The target is acylphosphatase.

Target sequence: MKIRVTAVIRGLVQGVAFRHHTAQQAALNGVAGWVRNRPDGSVEACFEGEEGDVHAQLEWCRRGPAAARVEAVDWREEPYTGECTGFRIRYDHD

Starting minibinder sequence: SKAERARIANQLLIEIDILSTRIERYVYIAKKNKGNSEIRRTALAIVRVLKRQRRAVERMLEEVRR

Structure prediction before any mutation:
């Protein structure tokens, strides 16, 4: 079953290569979507794929790369759209 | 060694992420200050310098991974 989630990762999560390692892990899990920095210091991500793979990706986000200190991961499920064809890092603020 | 090269590559990725975060900050500052041409111009000049620095670190990462 395919799902889509949006997640916000809080803590010491910017400037620690979080976005790069998120993308690397998504490729390993077969998860599509995107990741970006937010102006408030958090990291926001969207994950699409098989339910088990998306949850594995979310569990990884709770740990993050070695340089990160993840304090919280808040996520919600959204209707699956399939709009993402791969995984990419976004560099703009929205 | 392979382990040492992996450590160096990770440090370079962290530097790239730091530079990218700073670039995003100054782009945001430029957007927020459309009515003040000096602040906008200064922010964009800083963006250009940071982009040049990031490209240099990206090249170092390419060398380490060769």
């Amino acid at each position: 079953m395919k799902i889509r989630v949006t997640a916000v990762i809080r803590g010491l999560v910017q400037g620690v290569a979080f976005r790069h390692h998120t993308a690397q892990q998504a490729a390993l899990n077969g998860v599509a979507g995107w990741v970006r920095n937010r102006p408030d210091g958090s990291v926001e991500a969207c994950f699409e794929g098989e339910e088990g793979d998306v949850h594995a990706q979310l569990e990884w986000c709770r740990r993050g790369p070695a340089a990160a200190r993840v304090e919280a991961v808040d996520w919600r499920e959204e209707p699956y759209t399939g709009e993402c064809t791969g995984f990419r890092i976004r560099y703009d603020h929205d | 060694s392979k382990a040492e090269r992996a450590r160096i590559a990770n440090q370079l990725l962290i530097e790239i992420d730091i530079l990218s975060t700073r670039i995003e900050r100054y782009v945001y500052i430029a957007k927020k200050n459309k009515g003040n041409s000096e602040i906008r111009r200064t922010a964009l000049a800083i963006v250009r310098v940071l982009k040049r620095q990031r490209r240099a670190v990206e090249r170092m990462l390419e060398e380490v991974r060769r």

Every structure and every effect on binding described here is a computed prediction, not a measurement.

## Asn10 to glutamate

Problem: The binder's Asn10, on its first helix, only grazes the target's His21. Should the p.Asn10Glu mutant bind worse than the starting design?

Solution: No, it is predicted to bind better, and the swap is kept. Glu10 forms a hydrogen bond with His21, probably because the longer side chain brings an acceptor within comfortable reach of the ring.

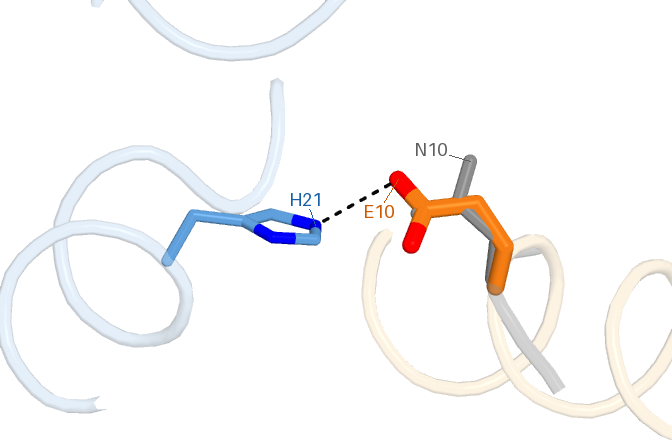
The p.Asn10Glu swap, with the old side chain in gray, the new one in orange and the target's His21 in blue. These views use one predicted model apiece and draw its polar contacts as dashes; the description keeps to bonds found in a majority of the models.

## Asp17 to tyrosine

Problem: The binder's Asp17 hydrogen-bonds to the backbone of the target's Gly15, Val16 and Ala17, and forms a salt bridge with its Arg19. How would binding shift with p.Asp17Tyr?

Solution: It would likely weaken sharply against the best design so far. The mutant has no reliable placement on the target, but a bulky, neutral ring presumably cannot replace a small carboxylate nestled against a loop.

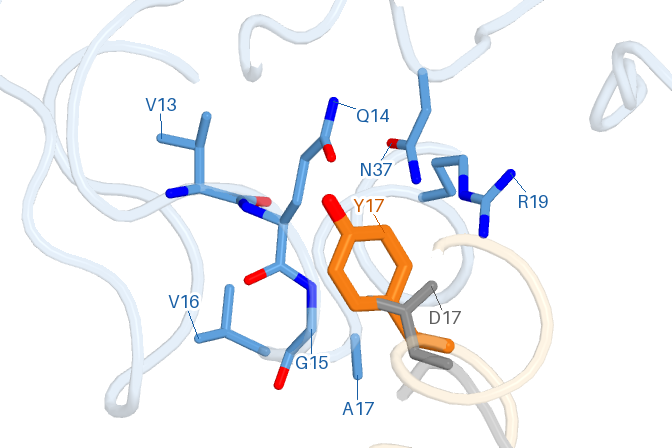
The p.Asp17Tyr swap, overlaid on the earlier pose beside the target's Gly15, Val16, Ala17 and Arg19.

## Glu10 to aspartate

Problem: The binder's Glu10 hydrogen-bonds to the target's His21. What does p.Glu10Asp do to the interaction?

Solution: It loosens the predicted interaction, so Glu10 stays. Asp10 keeps both the charge and the hydrogen bond, so the contacts alone don't explain the loss. The shorter side chain may make the bond at a less favorable angle.

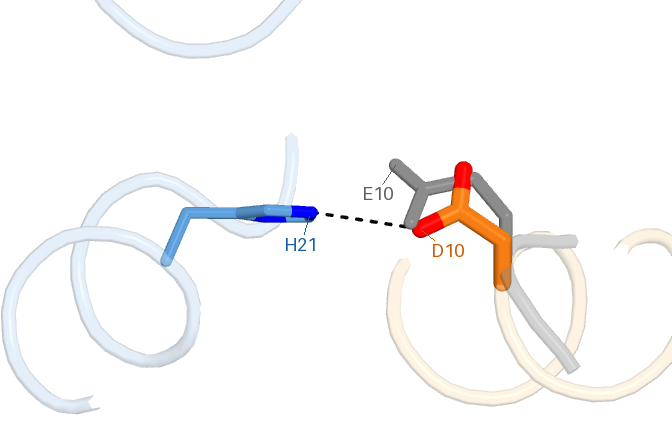
The p.Glu10Asp swap next to the target's His21.

## Asp17 to asparagine

Problem: The binder's Asp17 holds the target's loop from Gly15 to Ala17 and pairs with its Arg19. Should p.Asp17Asn bind worse than the best design so far?

Solution: Yes, it is predicted to bind far worse, and it is dropped. No dependable bound structure emerges. Asparagine is nearly the same size as aspartate, which suggests that the site needs the negative charge, the accepting oxygens or both.

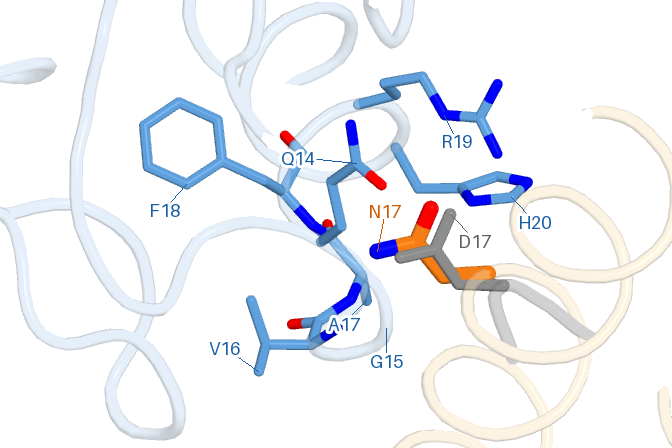
The p.Asp17Asn swap on the earlier pose, with target residues Gln14 through His20.

## Leu13 to alanine

Problem: The binder's Leu13 rests against His20, on a target helix. How would binding change if the binder took on p.Leu13Ala?

Solution: It is expected to weaken greatly, so Leu13 remains. The mutant's position on the target is uncertain. Alanine's methyl group is probably too short to cover the histidine ring as leucine does.

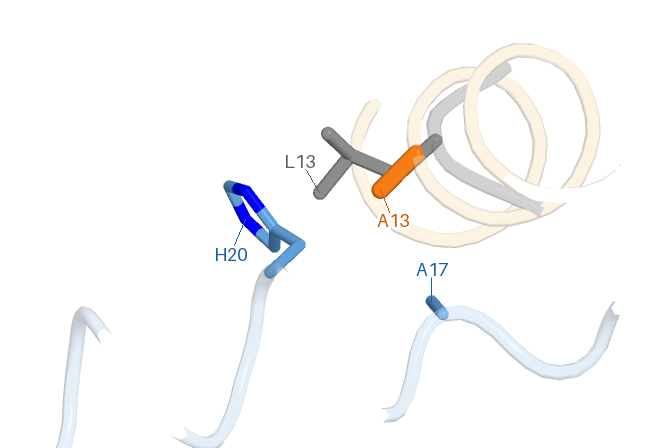
The p.Leu13Ala swap near the target's Ala17 and His20.

## Ile18 to asparagine

Problem: The binder's Ile18, also on the first helix, lies against the target's Gly15. What does p.Ile18Asn do to the interaction?

Solution: It tightens the modelled interaction, and the swap is carried forward with Glu10. Asn18 itself hardly meets Gly15, but hydrogen bonds appear elsewhere: from the binder's Thr21 to the Gly15 backbone, and from the backbone of its Glu24 to the target's His93. Removing the branched isoleucine may let the helix settle more snugly.

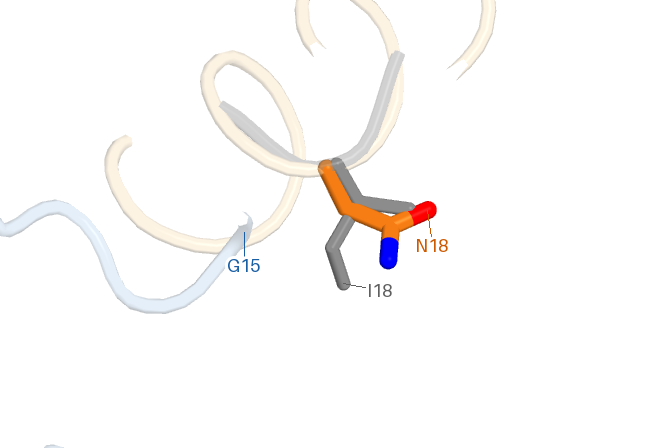
The p.Ile18Asn swap beside the target's Gly15.

## Asp17 to asparagine, beside Asn18

Problem: With Asn18 next door, the binder's Asp17 still engages the target's loop backbone and Arg19. Should p.Asp17Asn bind worse than the best design so far in this setting?

Solution: Yes, predicted binding is again far worse, with no trustworthy arrangement of the two proteins, and Asp17 stays. The newly gained hydrogen bonds apparently cannot make up for the missing carboxylate.

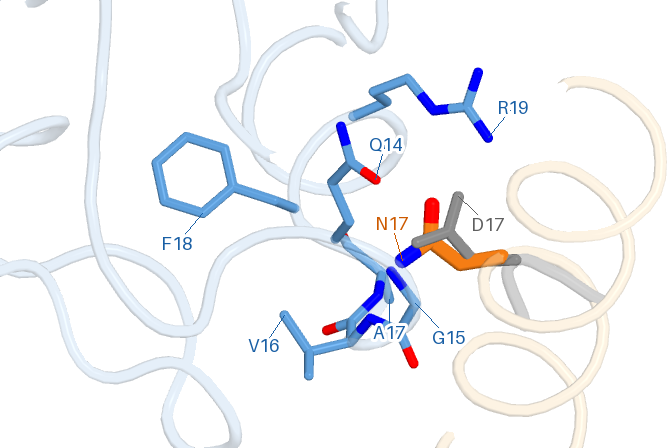
The p.Asp17Asn swap overlaid on the earlier pose, with target residues Gln14 through Arg19.

## Glu24 to tyrosine

Problem: Farther along the first helix, the binder's Glu24 forms a salt bridge with the target's Arg19 and a hydrogen bond with its Asn37. It also leans on the target's Tyr91 and His93, bonding to the latter through its own backbone. How would binding shift with p.Glu24Tyr?

Solution: It would probably weaken a great deal, and the swap is discarded. The prediction settles on no clear complex. Tyrosine gives up the charge that complements Arg19, and its ring may also crowd the site.

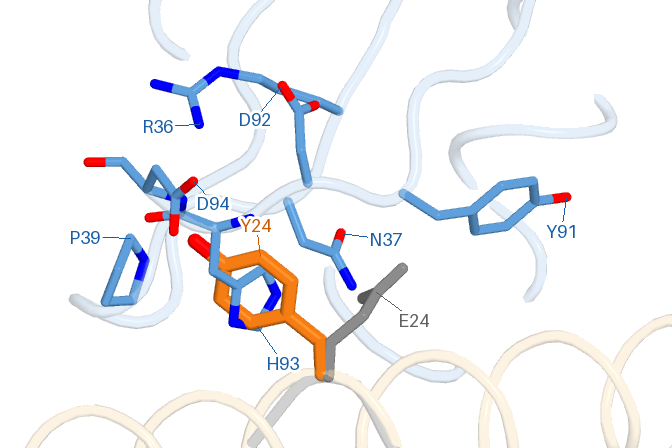
The p.Glu24Tyr swap on the earlier pose, near the target's Asn37, Pro39, Tyr91 and His93.

## Glu24 to glutamine

Problem: The binder's Glu24 sits among the target's Arg19, Asn37, Tyr91 and His93. What does p.Glu24Gln do to the interaction?

Solution: It loosens the predicted interaction severely, so Glu24 is retained. The new contacts cannot be read with confidence. Glutamine matches glutamate in length and can still hydrogen-bond, which points to the lost salt bridge with Arg19 as the likely cause.

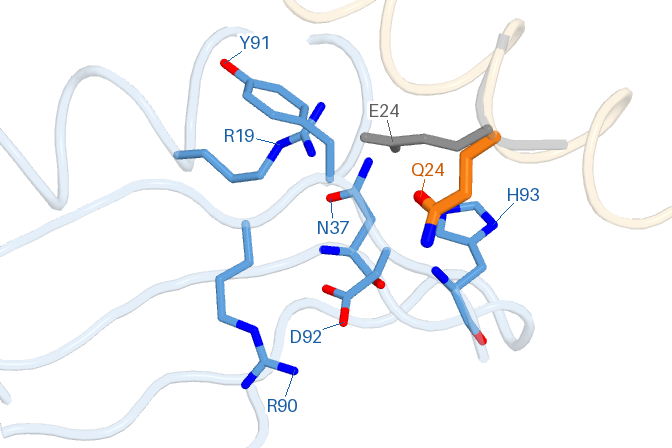
The p.Glu24Gln swap overlaid on the earlier pose, with the target's Arg19, Asn37, Tyr91 and His93.

## Leu13 to phenylalanine

Problem: The binder's Leu13 makes a nonpolar contact with the target's His20. Should p.Leu13Phe bind worse than the best design so far?

Solution: Yes, it is expected to bind worse, and leucine stays. Phe13 still lies against His20, so the contacts offer no clear explanation. A large, flat ring may simply fit this spot less well than leucine does.

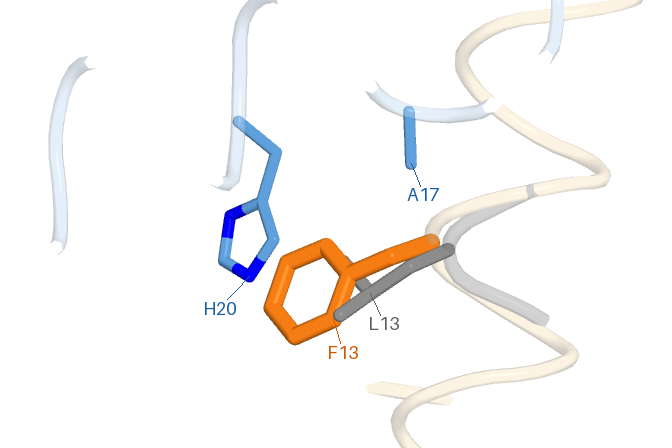
The p.Leu13Phe swap beside the target's Ala17 and His20.

## Glu24 to leucine

Problem: Besides its polar bonds to the target's Arg19 and Asn37, the binder's Glu24 presses against the target's Tyr91 and His93. How would binding respond to p.Glu24Leu?

Solution: It would likely weaken drastically, and the mutant is set aside without a convincing bound structure. Leucine could in principle sit against aromatic neighbors, but that seems a poor substitute for pairing with Arg19.

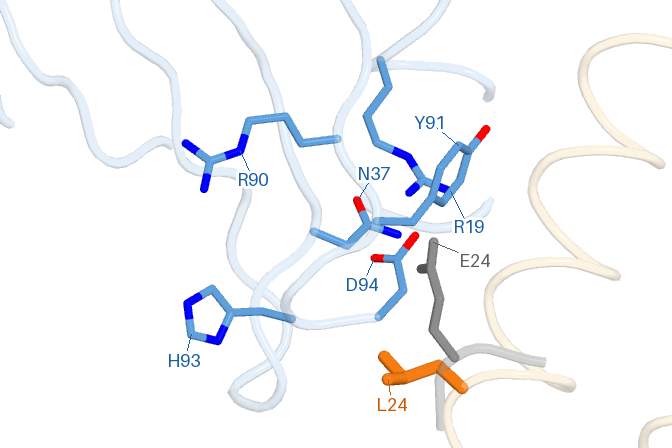
The p.Glu24Leu swap among the target's Arg19, Asn37, Tyr91 and His93.

## Asp17 to serine

Problem: The binder's Asp17 bonds to the target's loop backbone and to its Arg19. What does p.Asp17Ser do to the interaction?

Solution: It greatly loosens the computed interaction and is not kept. How this mutant would dock is unclear. Serine is small and polar, but a neutral hydroxyl probably cannot serve the loop and the arginine together.

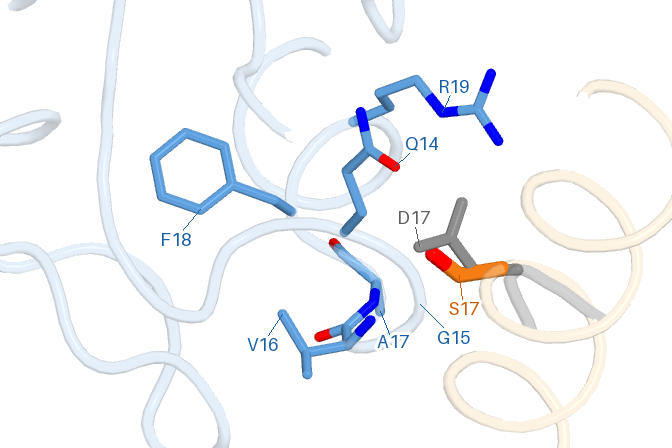
The p.Asp17Ser swap on the earlier pose, alongside target residues Gln14 through Arg19.

## Asp17 to leucine

Problem: Along with its polar bonds, the binder's Asp17 fits closely against the target's Gly15 and Ala17. Should p.Asp17Leu bind worse than the best design so far?

Solution: Yes, far worse by prediction, so aspartate remains. No reliable complex is found. Leucine branches much as aspartate does, but it would likely cover the loop's backbone NH groups without offering them a partner.

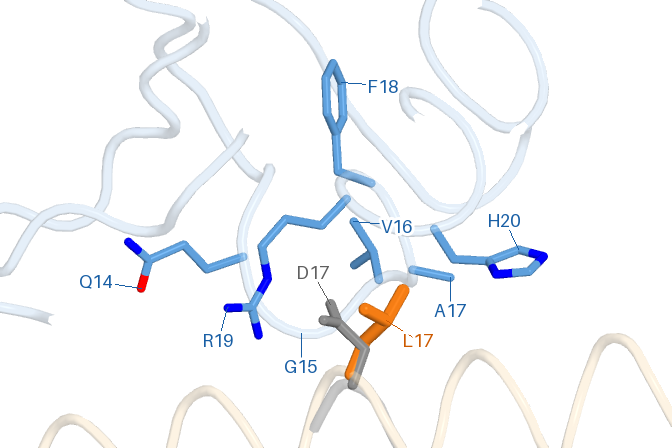
The p.Asp17Leu swap overlaid on the earlier pose, with target residues Gln14 through His20.

## Glu10 to serine

Problem: The binder's Glu10 reaches the target's His21 with a hydrogen bond. How would binding shift with p.Glu10Ser?

Solution: It is predicted to weaken, and the swap is dropped. Ser10 makes no lasting contact with the target, most likely because its hydroxyl falls short of the histidine.

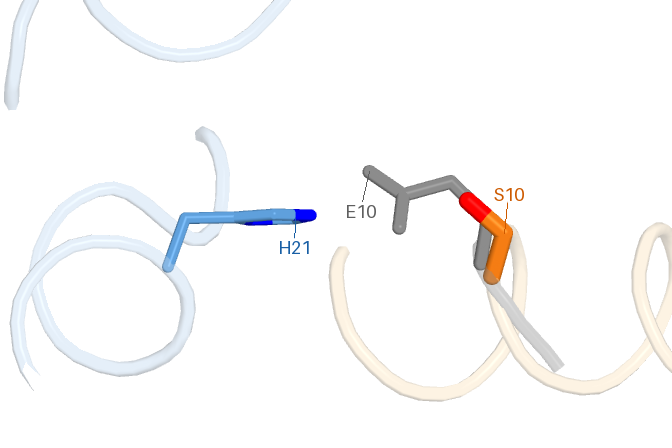
The p.Glu10Ser swap with the target's His21.

## Ile14 to serine

Problem: The binder's Ile14, on the first helix, sits against Val16 in the target's loop. What does p.Ile14Ser do to the interaction?

Solution: It loosens the modelled interaction by a wide margin, so Ile14 stays. Ser14 only skims the target's Gly15, Val16 and Ala17, and the binder's Glu24 loses its backbone hydrogen bond to the target's His93. The hydrophobic contact with Val16 probably helps seat the whole helix.

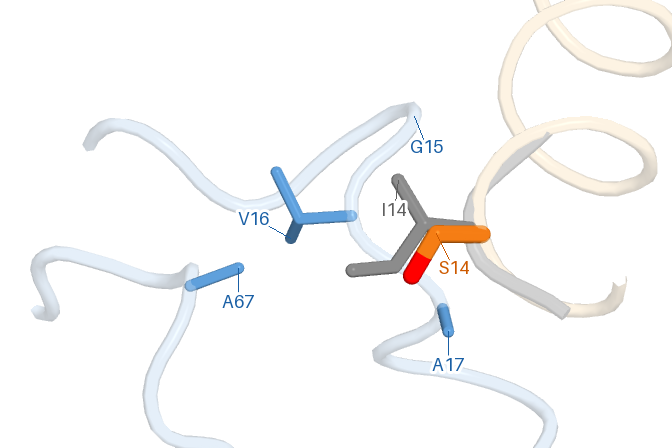
The p.Ile14Ser swap near the target's Gly15, Val16, Ala17 and Ala67.

## Ser20 to glutamine

Problem: The binder's Ser20, on the same helix, just brushes the target's Arg19 and Tyr91. Should p.Ser20Gln bind worse than the best design so far?

Solution: No, it is predicted to bind better, and Gln20 joins Glu10 and Asn18 in the design. The longer side chain now rests on Tyr91. The backbone hydrogen bond from the binder's Glu24 to the target's His93 disappears, but the added contact seems to outweigh that loss.

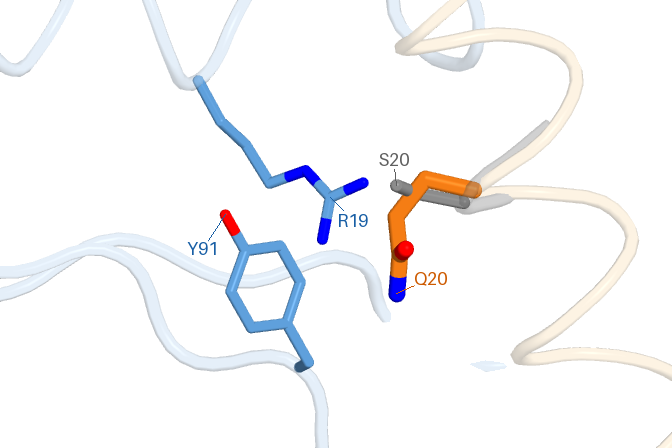
The p.Ser20Gln swap beside the target's Arg19 and Tyr91.

## Lys34 to arginine

Problem: Lys34 lies in a binder loop and has no persistent contact with the target. How would binding change with p.Lys34Arg?

Solution: It would probably not shift, and the best design so far keeps its lysine. Arg34 finds no regular partner on the target either, so trading one positive side chain for another here presumably matters little.

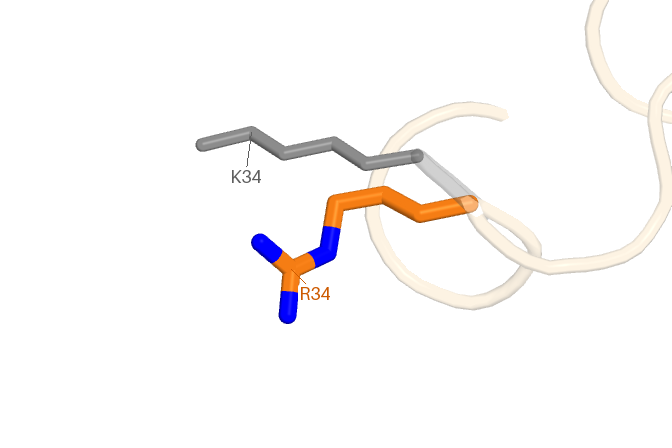
The p.Lys34Arg swap, with no target residue near enough to draw.

## Glu10 to leucine

Problem: The binder's Glu10 both hydrogen-bonds to the target's His21 and lies against it. What does p.Glu10Leu do to the interaction?

Solution: It loosens the predicted interaction, so glutamate stays. Leu10 makes only glancing contact with His21, and its inability to form a side-chain hydrogen bond likely contributes to the loss.

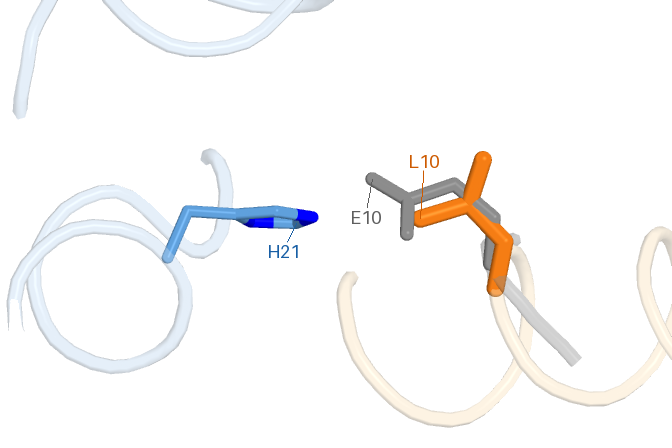
The p.Glu10Leu swap next to the target's His21.

## What this target wants

The best design overall carries p.Asn10Glu, p.Ile18Asn and p.Ser20Gln. It is predicted to bind far better than the starting design, and its interface is modelled with confidence.

Final sequence: SKAERARIAEQLLIEIDNLQTRIERYVYIAKKNKGNSEIRRTALAIVRVLKRQRRAVERMLEEVRR

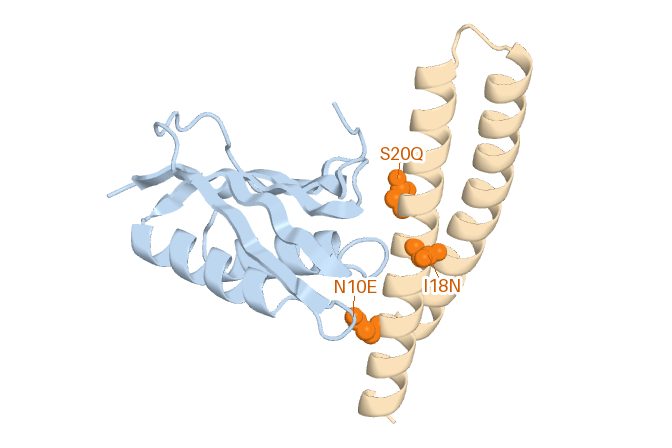
The final complex, with the target in pale blue, the binder in pale orange and the side chains that differ from the start as orange spheres.

The predictions favor a binder helix anchored by two acidic residues that share the target's Arg19. Asp17 also grips the target's backbone from Gly15 to Ala17, while Glu24 lies against the target's Tyr91. Every replacement tried at either position, even the matching amide, sharply lowers predicted binding.

Beside these anchors, the predictions favor medium-sized hydrophobic side chains: Leu13 against the target's His20, and Ile14 against its Val16. Long polar side chains suit binder positions 10 and 20, where glutamate reaches the target's His21 and glutamine its Tyr91. At position 18, asparagine is preferred to isoleucine, perhaps because it lets neighboring residues engage.

In the final model, the binder's Thr21 also hydrogen-bonds to the target's Gly15 backbone and Asn37, its Arg25 bonds to the target's Gln14, and its Tyr28 rests on the target's Pro39 and His93. These positions are never varied, so their preferences remain open.

The swaps to avoid, by these predictions, are those that neutralize either acidic anchor, shrink Leu13 or Ile14, enlarge Leu13 to phenylalanine, or make Glu10 shorter or nonpolar.